A lone aspartate is the only acidic residue in this binding site, which is otherwise rich in leucine, isoleucine and glutamine. The site lies on the hydrogenase maturation protein HypC from Gammaproteobacteria, and the binder is an 87-residue helical minibinder. Every structure and outcome here reflects how a prediction model sees the interface, and none comes from an experiment.

Target sequence: MCLAIPMKIIELSNNIANCEAAGVRREVSVQLLLDQTIEVGDYILVHLGYAIQKIPAPDAVASRKTYDDMRAALALSKSPRRGKDHA

Starting design: SNLEALVVFDSPEVNRRLRHFARALKKLGEQNGVSDKELERILREGMRRAEKMADALAKGEARDRLLIRYTMMFALDLFHEKVKEKN

Folding the sequences together gives this model.
Amino acid sequence: MCLAIPMKIIELSNNIANCEAAGVRREVSVQLLLDQTIEVGDYILVHLGYAIQKIPAPDAVASRKTYDDMRAALALSKSPRRGKDHA
Amino acid sequence: SNLEALVVFDSPEVNRRLRHFARALKKLGEQNGVSDKELERILREGMRRAEKMADALAKGEARDRLLIRYTMMFALDLFHEKVKEKN
Repeated sequence: MCLAIPMKIIELSNNIANCEAAGVRREVSVQLLLDQTIEVGDYILVHLGYAIQKIPAPDAVASRKTYDDMRAALALSKSPRRGKDHA
Repeated sequence: SNLEALVVFDSPEVNRRLRHFARALKKLGEQNGVSDKELERILREGMRRAEKMADALAKGEARDRLLIRYTMMFALDLFHEKVKEKN
């Protein structure tokens, strides 16, 4: 499944960035972006542990809100009700 | 260098970004025992799928951004699958 997650760079060292999304920190390889200038505070799209693209902050904020809204909607659809756990 | 030669698009920026990706993909292949022939197939298929999707969704600069993004995502997915097959 092809899913790229927007994350914010919190710390940057050589080829590794410590990134944050929704309060979760992850180490992300930035080796695919070394041909570009990247800095702490930049937003990046992450796939399979790699930063694949740098994106403008407004786009990242909007994308993150859409993702959060979808997660909230899915959580509501998973509300307690009759399911498979009765067996 | 063989992988970089596969990247031939009209946009200099697309070529620059994806040729950098091709170099990184070669290093990843070496680290994980994936042959150059397999890497070529992975990159070609990634580019083919990405171009089809980008052309369907956008034009101009927006299309080029999607082409770069999806090429990297599809090729990384295929690479990951290949590494799993070897293990």

At the start, binder helix 2 places Arg16 and His20 against target Asp35, Phe21 on target Leu32 and Leu28 on target Tyr50. Helix 4 covers the target's N-terminus and the strands carrying its His47 and Ile52. Each candidate is built from the baseline, the best design so far, and compared with it. All mutations are in the binder.

## Candidate 1

His20→Met in helix 2, with Met73→Ser and Asp77→Pro in helix 4, scores far below the baseline. No reliable pose emerges, leaving only the old contacts as a guide. His20 rests on target Asp35, Met73 lies among target Cys2, Leu3, Ala4, His47 and Ile52, and Asp77 hydrogen-bonds to that histidine. Serine is probably too small for methionine's space, and proline may distort the helix.

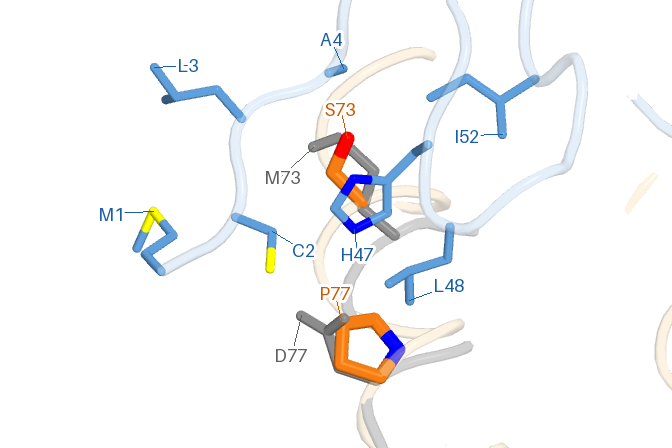
Met73→Ser and Asp77→Pro, with old side chains in gray, new ones in orange, and target residues including Cys2, His47 and Ile52 in blue. Dashes in these pictures mark polar contacts in a single prediction; the text goes by what most predictions agree on, which may be fewer bonds.

## Candidate 2

With His20→Asn, Ala24→Thr and Leu76→Arg, predicted affinity decreases sharply. The binder cannot be placed with confidence. In the baseline, Leu76 of helix 4 lies against target His47 and Tyr50, where a charged arginine may be hard to bury. The helix 2 mutations, beside target Asp35 and Leu32, could also contribute.

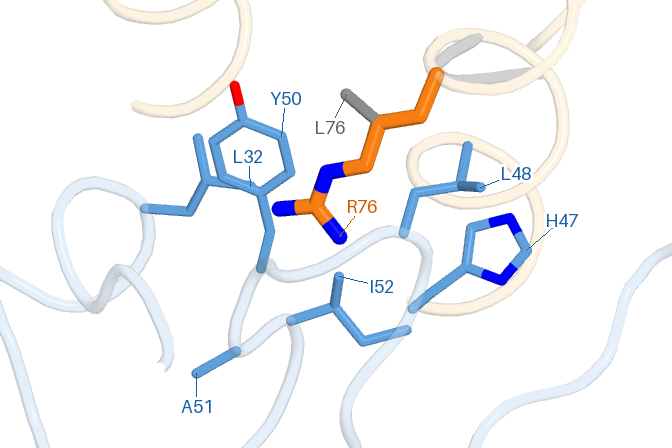
Leu76→Arg, overlaid on the baseline pose, with target Leu32, His47, Tyr50 and their neighbours.

## Candidate 3

Ala24→Leu, Arg69→Gly and Tyr70→Ile score about level with the baseline and are not kept. Leu24 reaches target Gln31, Leu32 and Tyr50, while glycine gives up Arg69's contact with target Leu45 and hydrogen bond to target Gln53. The binder shifts, and its Ile70 meets the target's Met70 and Ala73. Gains and losses plausibly cancel.

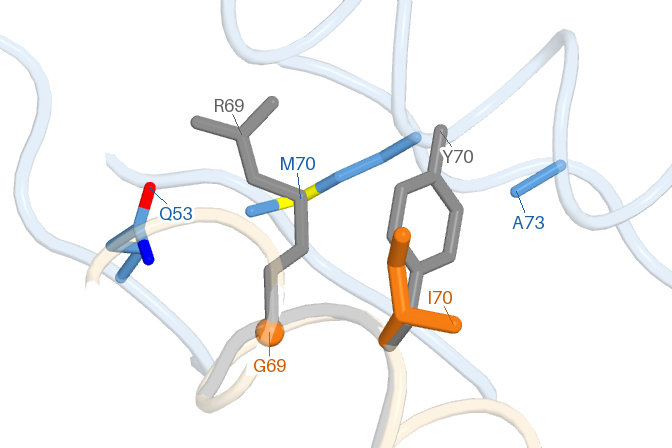
Arg69→Gly and Tyr70→Ile with target Gln53, Met70 and Ala73, the old binder overlaid on the new pose.

## Candidate 4

The mutations are Arg41→Glu, Met73→Thr and Asp77→Glu, and the modelled interface deteriorates. The new pose is too uncertain to read. Arg41, in helix 3, has no lasting target contact, so suspicion falls on helix 4. Threonine lacks methionine's reach, and the longer glutamate may alter the approach to target His47.

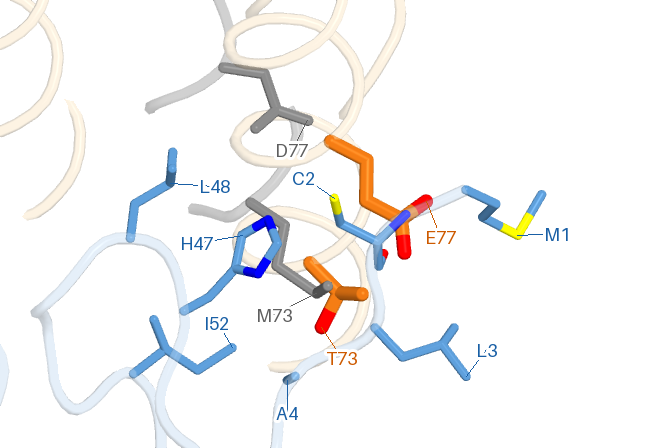
Met73→Thr and Asp77→Glu beside the target's N-terminal residues, His47, Leu48 and Ile52.

## Candidate 5

With Pro12→Lys, Ala24→Val and Ala75→Ser, predicted affinity increases greatly, and this design becomes the baseline. Where Ala24 of helix 2 only grazes target Leu32, valine sits against both Leu32 and Gln31. Binder Arg17 also settles against target Asp35. Positions 12 and 75 stay out of regular contact, so valine filling a small gap is the likeliest explanation, although its effect is not isolated.

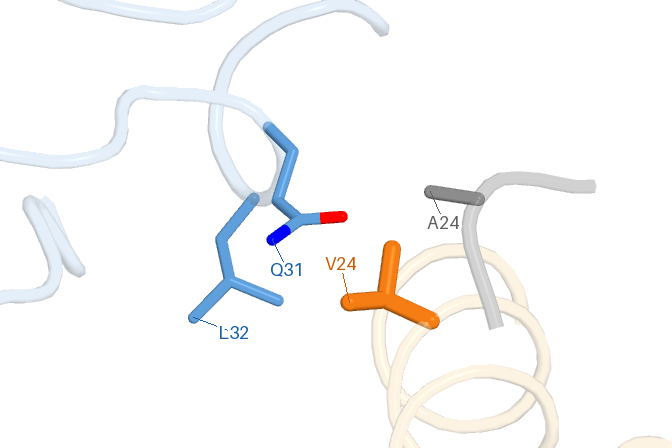
Ala24→Val with target Gln31 and Leu32.

## Candidate 6

Combining Arg16→Tyr, Arg65→Met and Phe74→Asp gives a design that scores far below the baseline. Tyr16 touches target Leu34 and hydrogen-bonds to target Asp35, but cannot replace arginine's salt bridge. Binder Arg17 loses its own salt bridge to that aspartate. On helix 4, the backbone hydrogen bond from position 65 to target Gln53 and Phe74's contact with target Cys2 both disappear. The lost charge pairing may explain much of the drop.

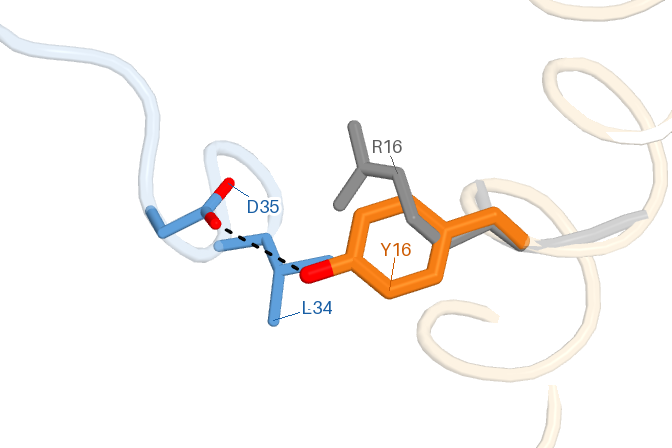
Arg16→Tyr with target Leu34 and Asp35, the old binder superimposed on the new pose.

## Candidate 7

Arg41→Glu, Ala50→Gly and Glu51→Val together score above the baseline, and all three are carried forward. They sit in helix 3, and none touches the target consistently before or after. The contacts do not explain the gain.

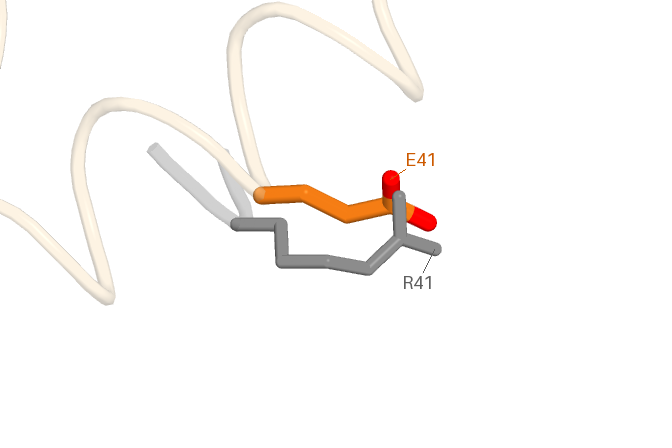
Arg41→Glu, with no target residue near enough to draw.

## Candidate 8

After Leu28→Lys, Phe74→Ile and Leu76→Met, the modelled interface deteriorates badly. Lys28 adds a hydrogen bond to target Tyr50, and Met76 extends to target Leu48. However, Ile74 loses phenylalanine's contact with target Met1, and binder Arg17 loses its bond to the backbone of target Leu32 and its close fit against Asp35. The additions apparently cannot offset these losses, or the possible cost of a charge where leucine was.

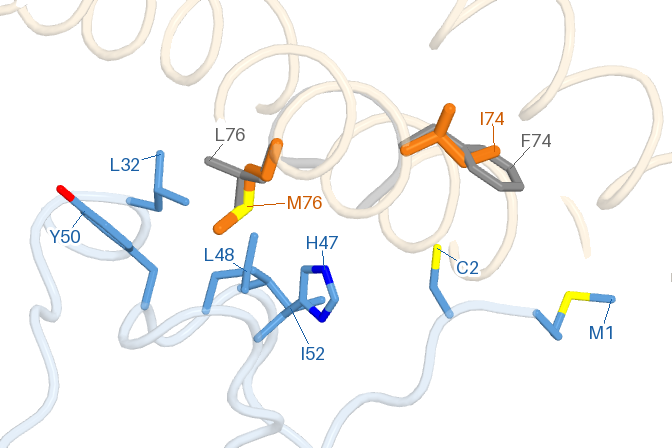
Leu76→Met and Phe74→Ile with target residues including Met1, Cys2, His47, Leu48 and Tyr50.

## Candidate 9

His20→Leu, Val24→Leu and Arg65→His bring a large decrease in predicted affinity. Leu20 still touches target Leu32, but it leaves target Asp35 and cannot make histidine's hydrogen bond to the backbone of target Gln31. Binder Arg16 and Arg17 also lose some contact with Asp35. Since Leu24 adds target Tyr50 and His65 keeps the backbone bond to target Gln53, the polar network around position 20 is the likelier weak point.

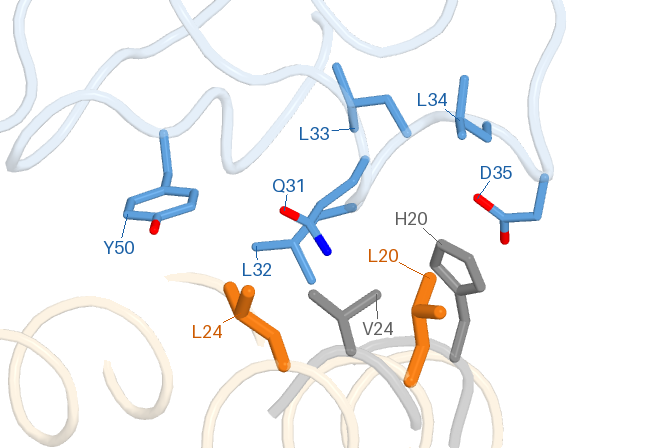
His20→Leu and Val24→Leu with target Gln31 through Asp35 and Tyr50.

## Candidate 10

The design carrying Arg16→Asn, Met72→Tyr and Leu76→Met scores far below the baseline. Short, neutral Asn16 hardly reaches target Asp35, losing both the salt bridge and the bond to its backbone. Tyr72 stays on target Ile52, but binder Arg17 no longer bonds to that residue's backbone. Met76 keeps target Tyr50 and leaves target His47. Both helices probably share in the loss.

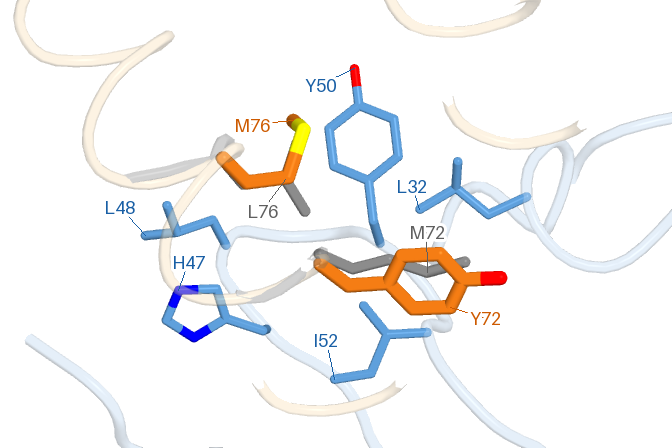
Leu76→Met and Met72→Tyr with target Leu32, His47, Leu48, Tyr50 and Ile52.

## Candidate 11

Gly33→Asn in a loop, Leu57→Lys in helix 3 and Asp64→Lys in helix 4 leave predicted affinity essentially unchanged, and the baseline stands. None has a persistent target contact in either design, which may be why the added positive charge matters so little.

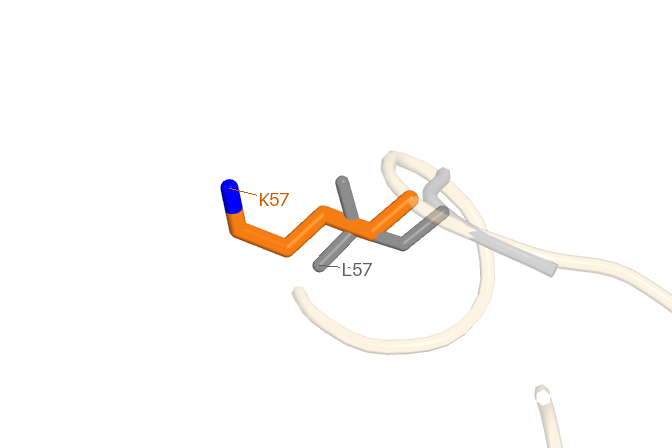
Leu57→Lys, with no target residue in drawing range.

## Candidate 12

With Arg17→Tyr, Val24→His and Met72→Tyr, the modelled interface deteriorates severely. In the baseline, Arg17 forms a salt bridge with target Asp35 and hydrogen-bonds to the backbones of target Leu32 and Ile52. Tyr17 instead engages target Leu34 and Gln36. New hydrogen bonds run from His24 to target Gln31 and Tyr50, and from Tyr72 to the backbone of target Leu32. These seem a poor exchange for an arginine that ties three parts of the site together.

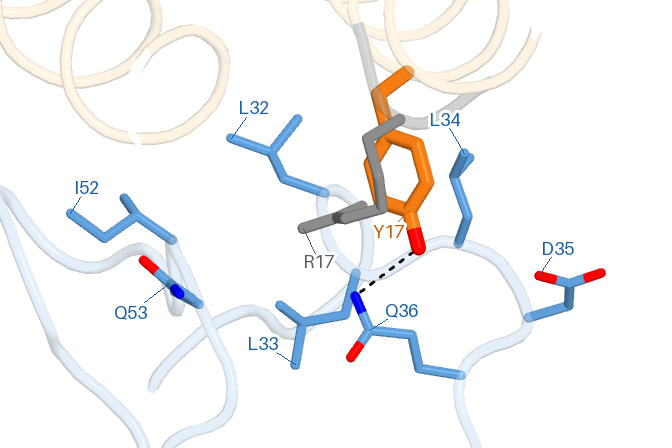
Arg17→Tyr with target Leu32 through Gln36, Ile52 and Gln53.

## Candidate 13

Gly33→Asn, Asp36→Glu and Met53→Glu score on a par with the baseline and are set aside. The loop position and the two helix 3 positions make no sustained contact with the target, consistent with their tolerance of these side chains.

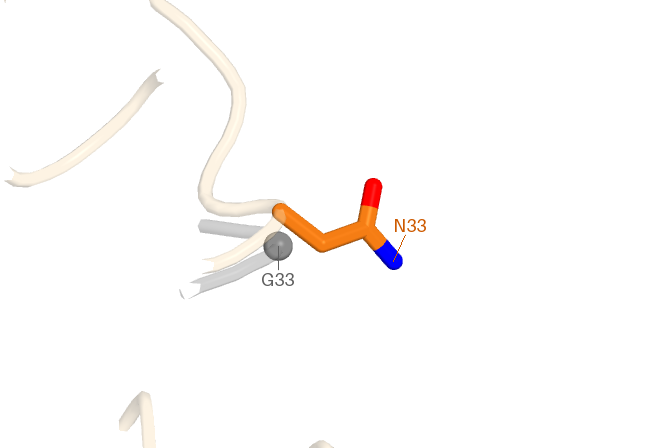
Gly33→Asn, too far from the target for any of its residues to appear.

## Candidate 14

Following Arg16→Asn, Arg17→His and Met73→Leu, predicted affinity decreases steeply. Both salt bridges to target Asp35 vanish, though His17 makes a hydrogen bond to it. Arg17's bonds to the target backbone go too. Leu73 holds target His47 and Ile52 but misses Leu3 and Ala4, suggesting that methionine's length matters as well as its nonpolar character. The two sets of losses cannot be separated.

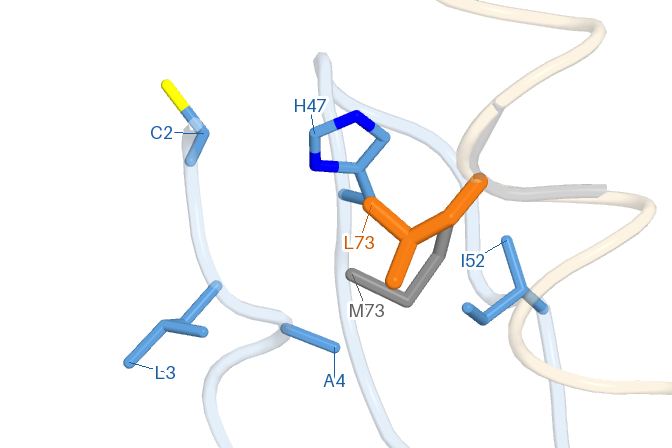
Met73→Leu with target Cys2, Leu3, Ala4, His47 and Ile52.

## Candidate 15

Val24→Ala, Lys59→Ser and Ser75→Ala score far below the baseline. Ala24 loses target Gln31 and only brushes target Leu32, while positions 59 and 75 remain off the interface. Two of candidate 5's mutations are reversed here with Lys12 retained. That strengthens the case for Val24, although an indirect role for Ser75 or Lys59 remains possible.

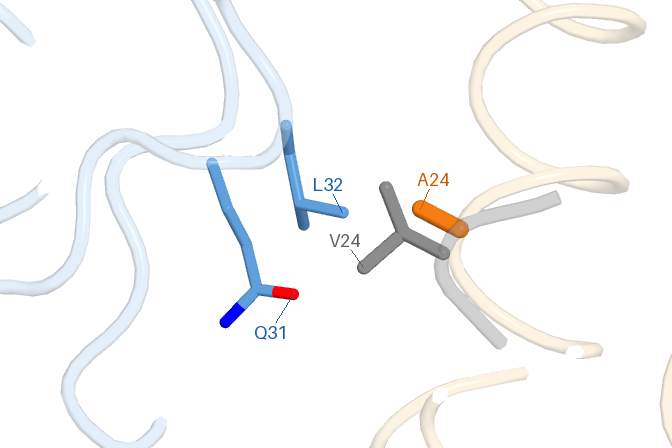
Val24→Ala with target Gln31 and Leu32.

## Candidate 16

Helix 4 receives Arg69→Asn, Met72→Ser and Met73→Tyr, and the modelled interface deteriorates greatly. Asn69 only skims target Leu45 and Gln53, without arginine's hydrogen bond to the latter. Ser72 still touches target Ile52. Tyr73 gains a backbone hydrogen bond to target His47 but loses target Leu3 and Ala4, perhaps because a rigid ring cannot follow methionine's path. Binder Arg17 also loses both bonds to the target backbone.

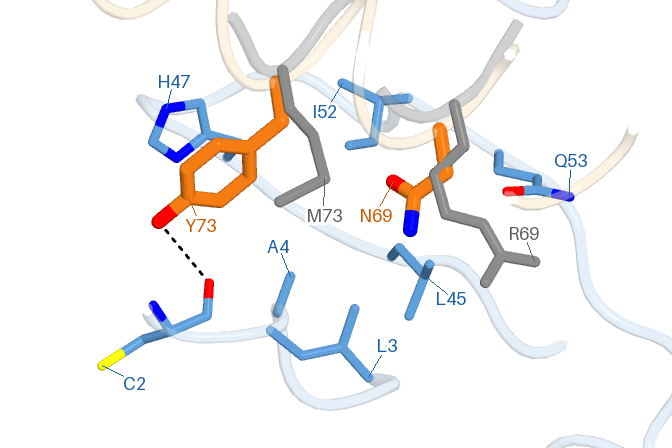
Met73→Tyr and Arg69→Asn with target residues including Leu3, Ala4, Leu45, His47 and Gln53.

## Candidate 17

With His20→Tyr, Ile68→Ser and Asp77→Pro, predicted affinity decreases. Tyr20 reproduces histidine's contacts, and position 68 remains marginal beside target Gln53. Pro77 trades the hydrogen bond to target His47 for contact with target Leu48, and may strain helix 4. Binder Arg16 and Arg17 each lose part of their hold on target Asp35, another possible cause.

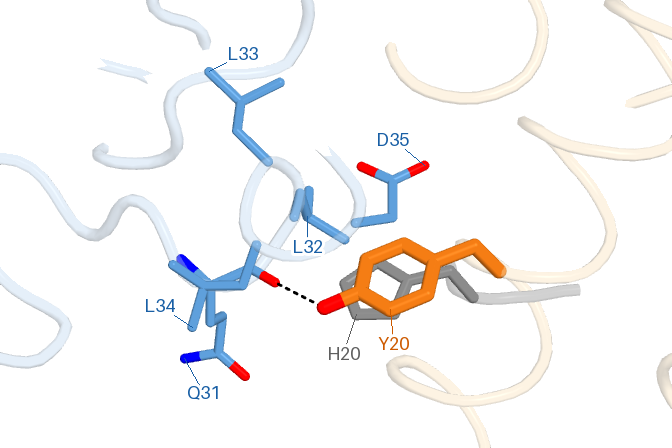
His20→Tyr with target Gln31 through Asp35.

## Candidate 18

Glu30→Lys, Leu43→Val and Asp64→Lys leave the modelled interface much as it is, so the baseline is retained. These positions, in helices 2, 3 and 4 respectively, have no stable partner on the target with either side chain.

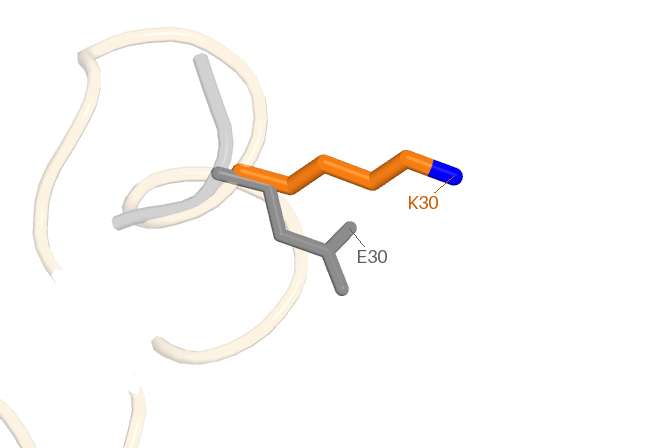
Glu30→Lys, with no target residue close enough to show.

## Candidate 19

The combination of Arg17→Glu, Phe21→Met and Asp77→Glu scores far below the baseline. Glu17 loses all of arginine's contacts, and binder Arg16 loses its salt bridge to target Asp35, plausibly because the new acid repels that aspartate. Met21 stays on target Leu32. Glu77 keeps the hydrogen bond to target His47 and adds one to the backbone of target Cys2, but this does not rescue the design.

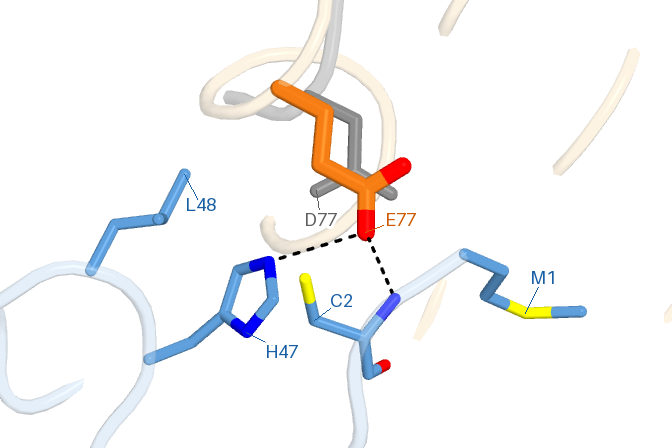
Asp77→Glu with target Met1, Cys2, His47 and Leu48.

## The best design

Candidate 7 is the best overall and scores far above the starting design. It carries Pro12→Lys, Ala24→Val and Ala75→Ser from candidate 5, plus Arg41→Glu, Ala50→Gly and Glu51→Val. Its interface is predicted with confidence.

Final design: SNLEALVVFDSKEVNRRLRHFARVLKKLGEQNGVSDKELEEILREGMRRGVKMADALAKGEARDRLLIRYTMMFSLDLFHEKVKEKN

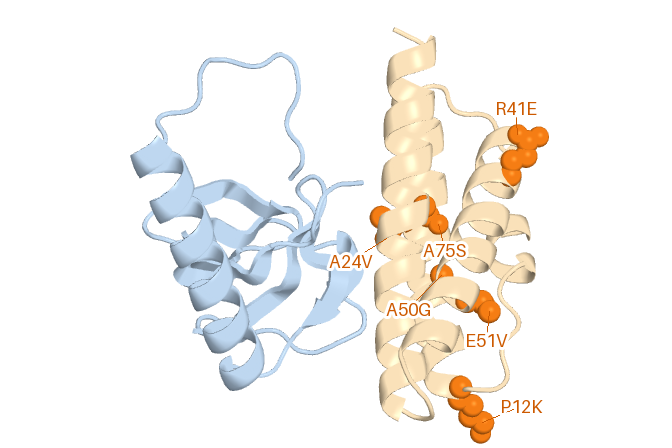
The final complex, with the target in pale blue, the binder in pale orange and side chains that differ from the start as orange spheres.

## What this target wants

On helix 2, the predictions favor arginines at binder positions 16 and 17, which pair with target Asp35 and hydrogen-bond to the target backbone. Position 20 suits a ring that can donate a hydrogen bond to the backbone of target Gln31, as histidine does. Nonpolar side chains follow: Phe21 on target Leu32, Val24 against target Gln31 and Leu32, and Leu28 on target Tyr50.

On helix 4, they favor a long, flexible, nonpolar Met73 spanning target Leu3, Ala4, His47 and Ile52. Around it, binder Met72, Phe74, Leu76 and His80 cover target Ile52, Met1, Tyr50 and Leu48 respectively. Hydrogen bonds flank this patch, from Arg69 and the backbone of Arg65 to target Gln53, and from Asp77 to target His47.

The predictions disfavor designs with neutral or acidic replacements for Arg16 or Arg17, alanine at 24, a small, branched or aromatic residue at 73, a charge at 28, 74 or 76, or proline at 77. Because the mutations come in groups, each preference is an inference. Positions away from the interface are generally more tolerant, and extra contacts bring no predicted benefit in designs that also loosen the network around target Asp35.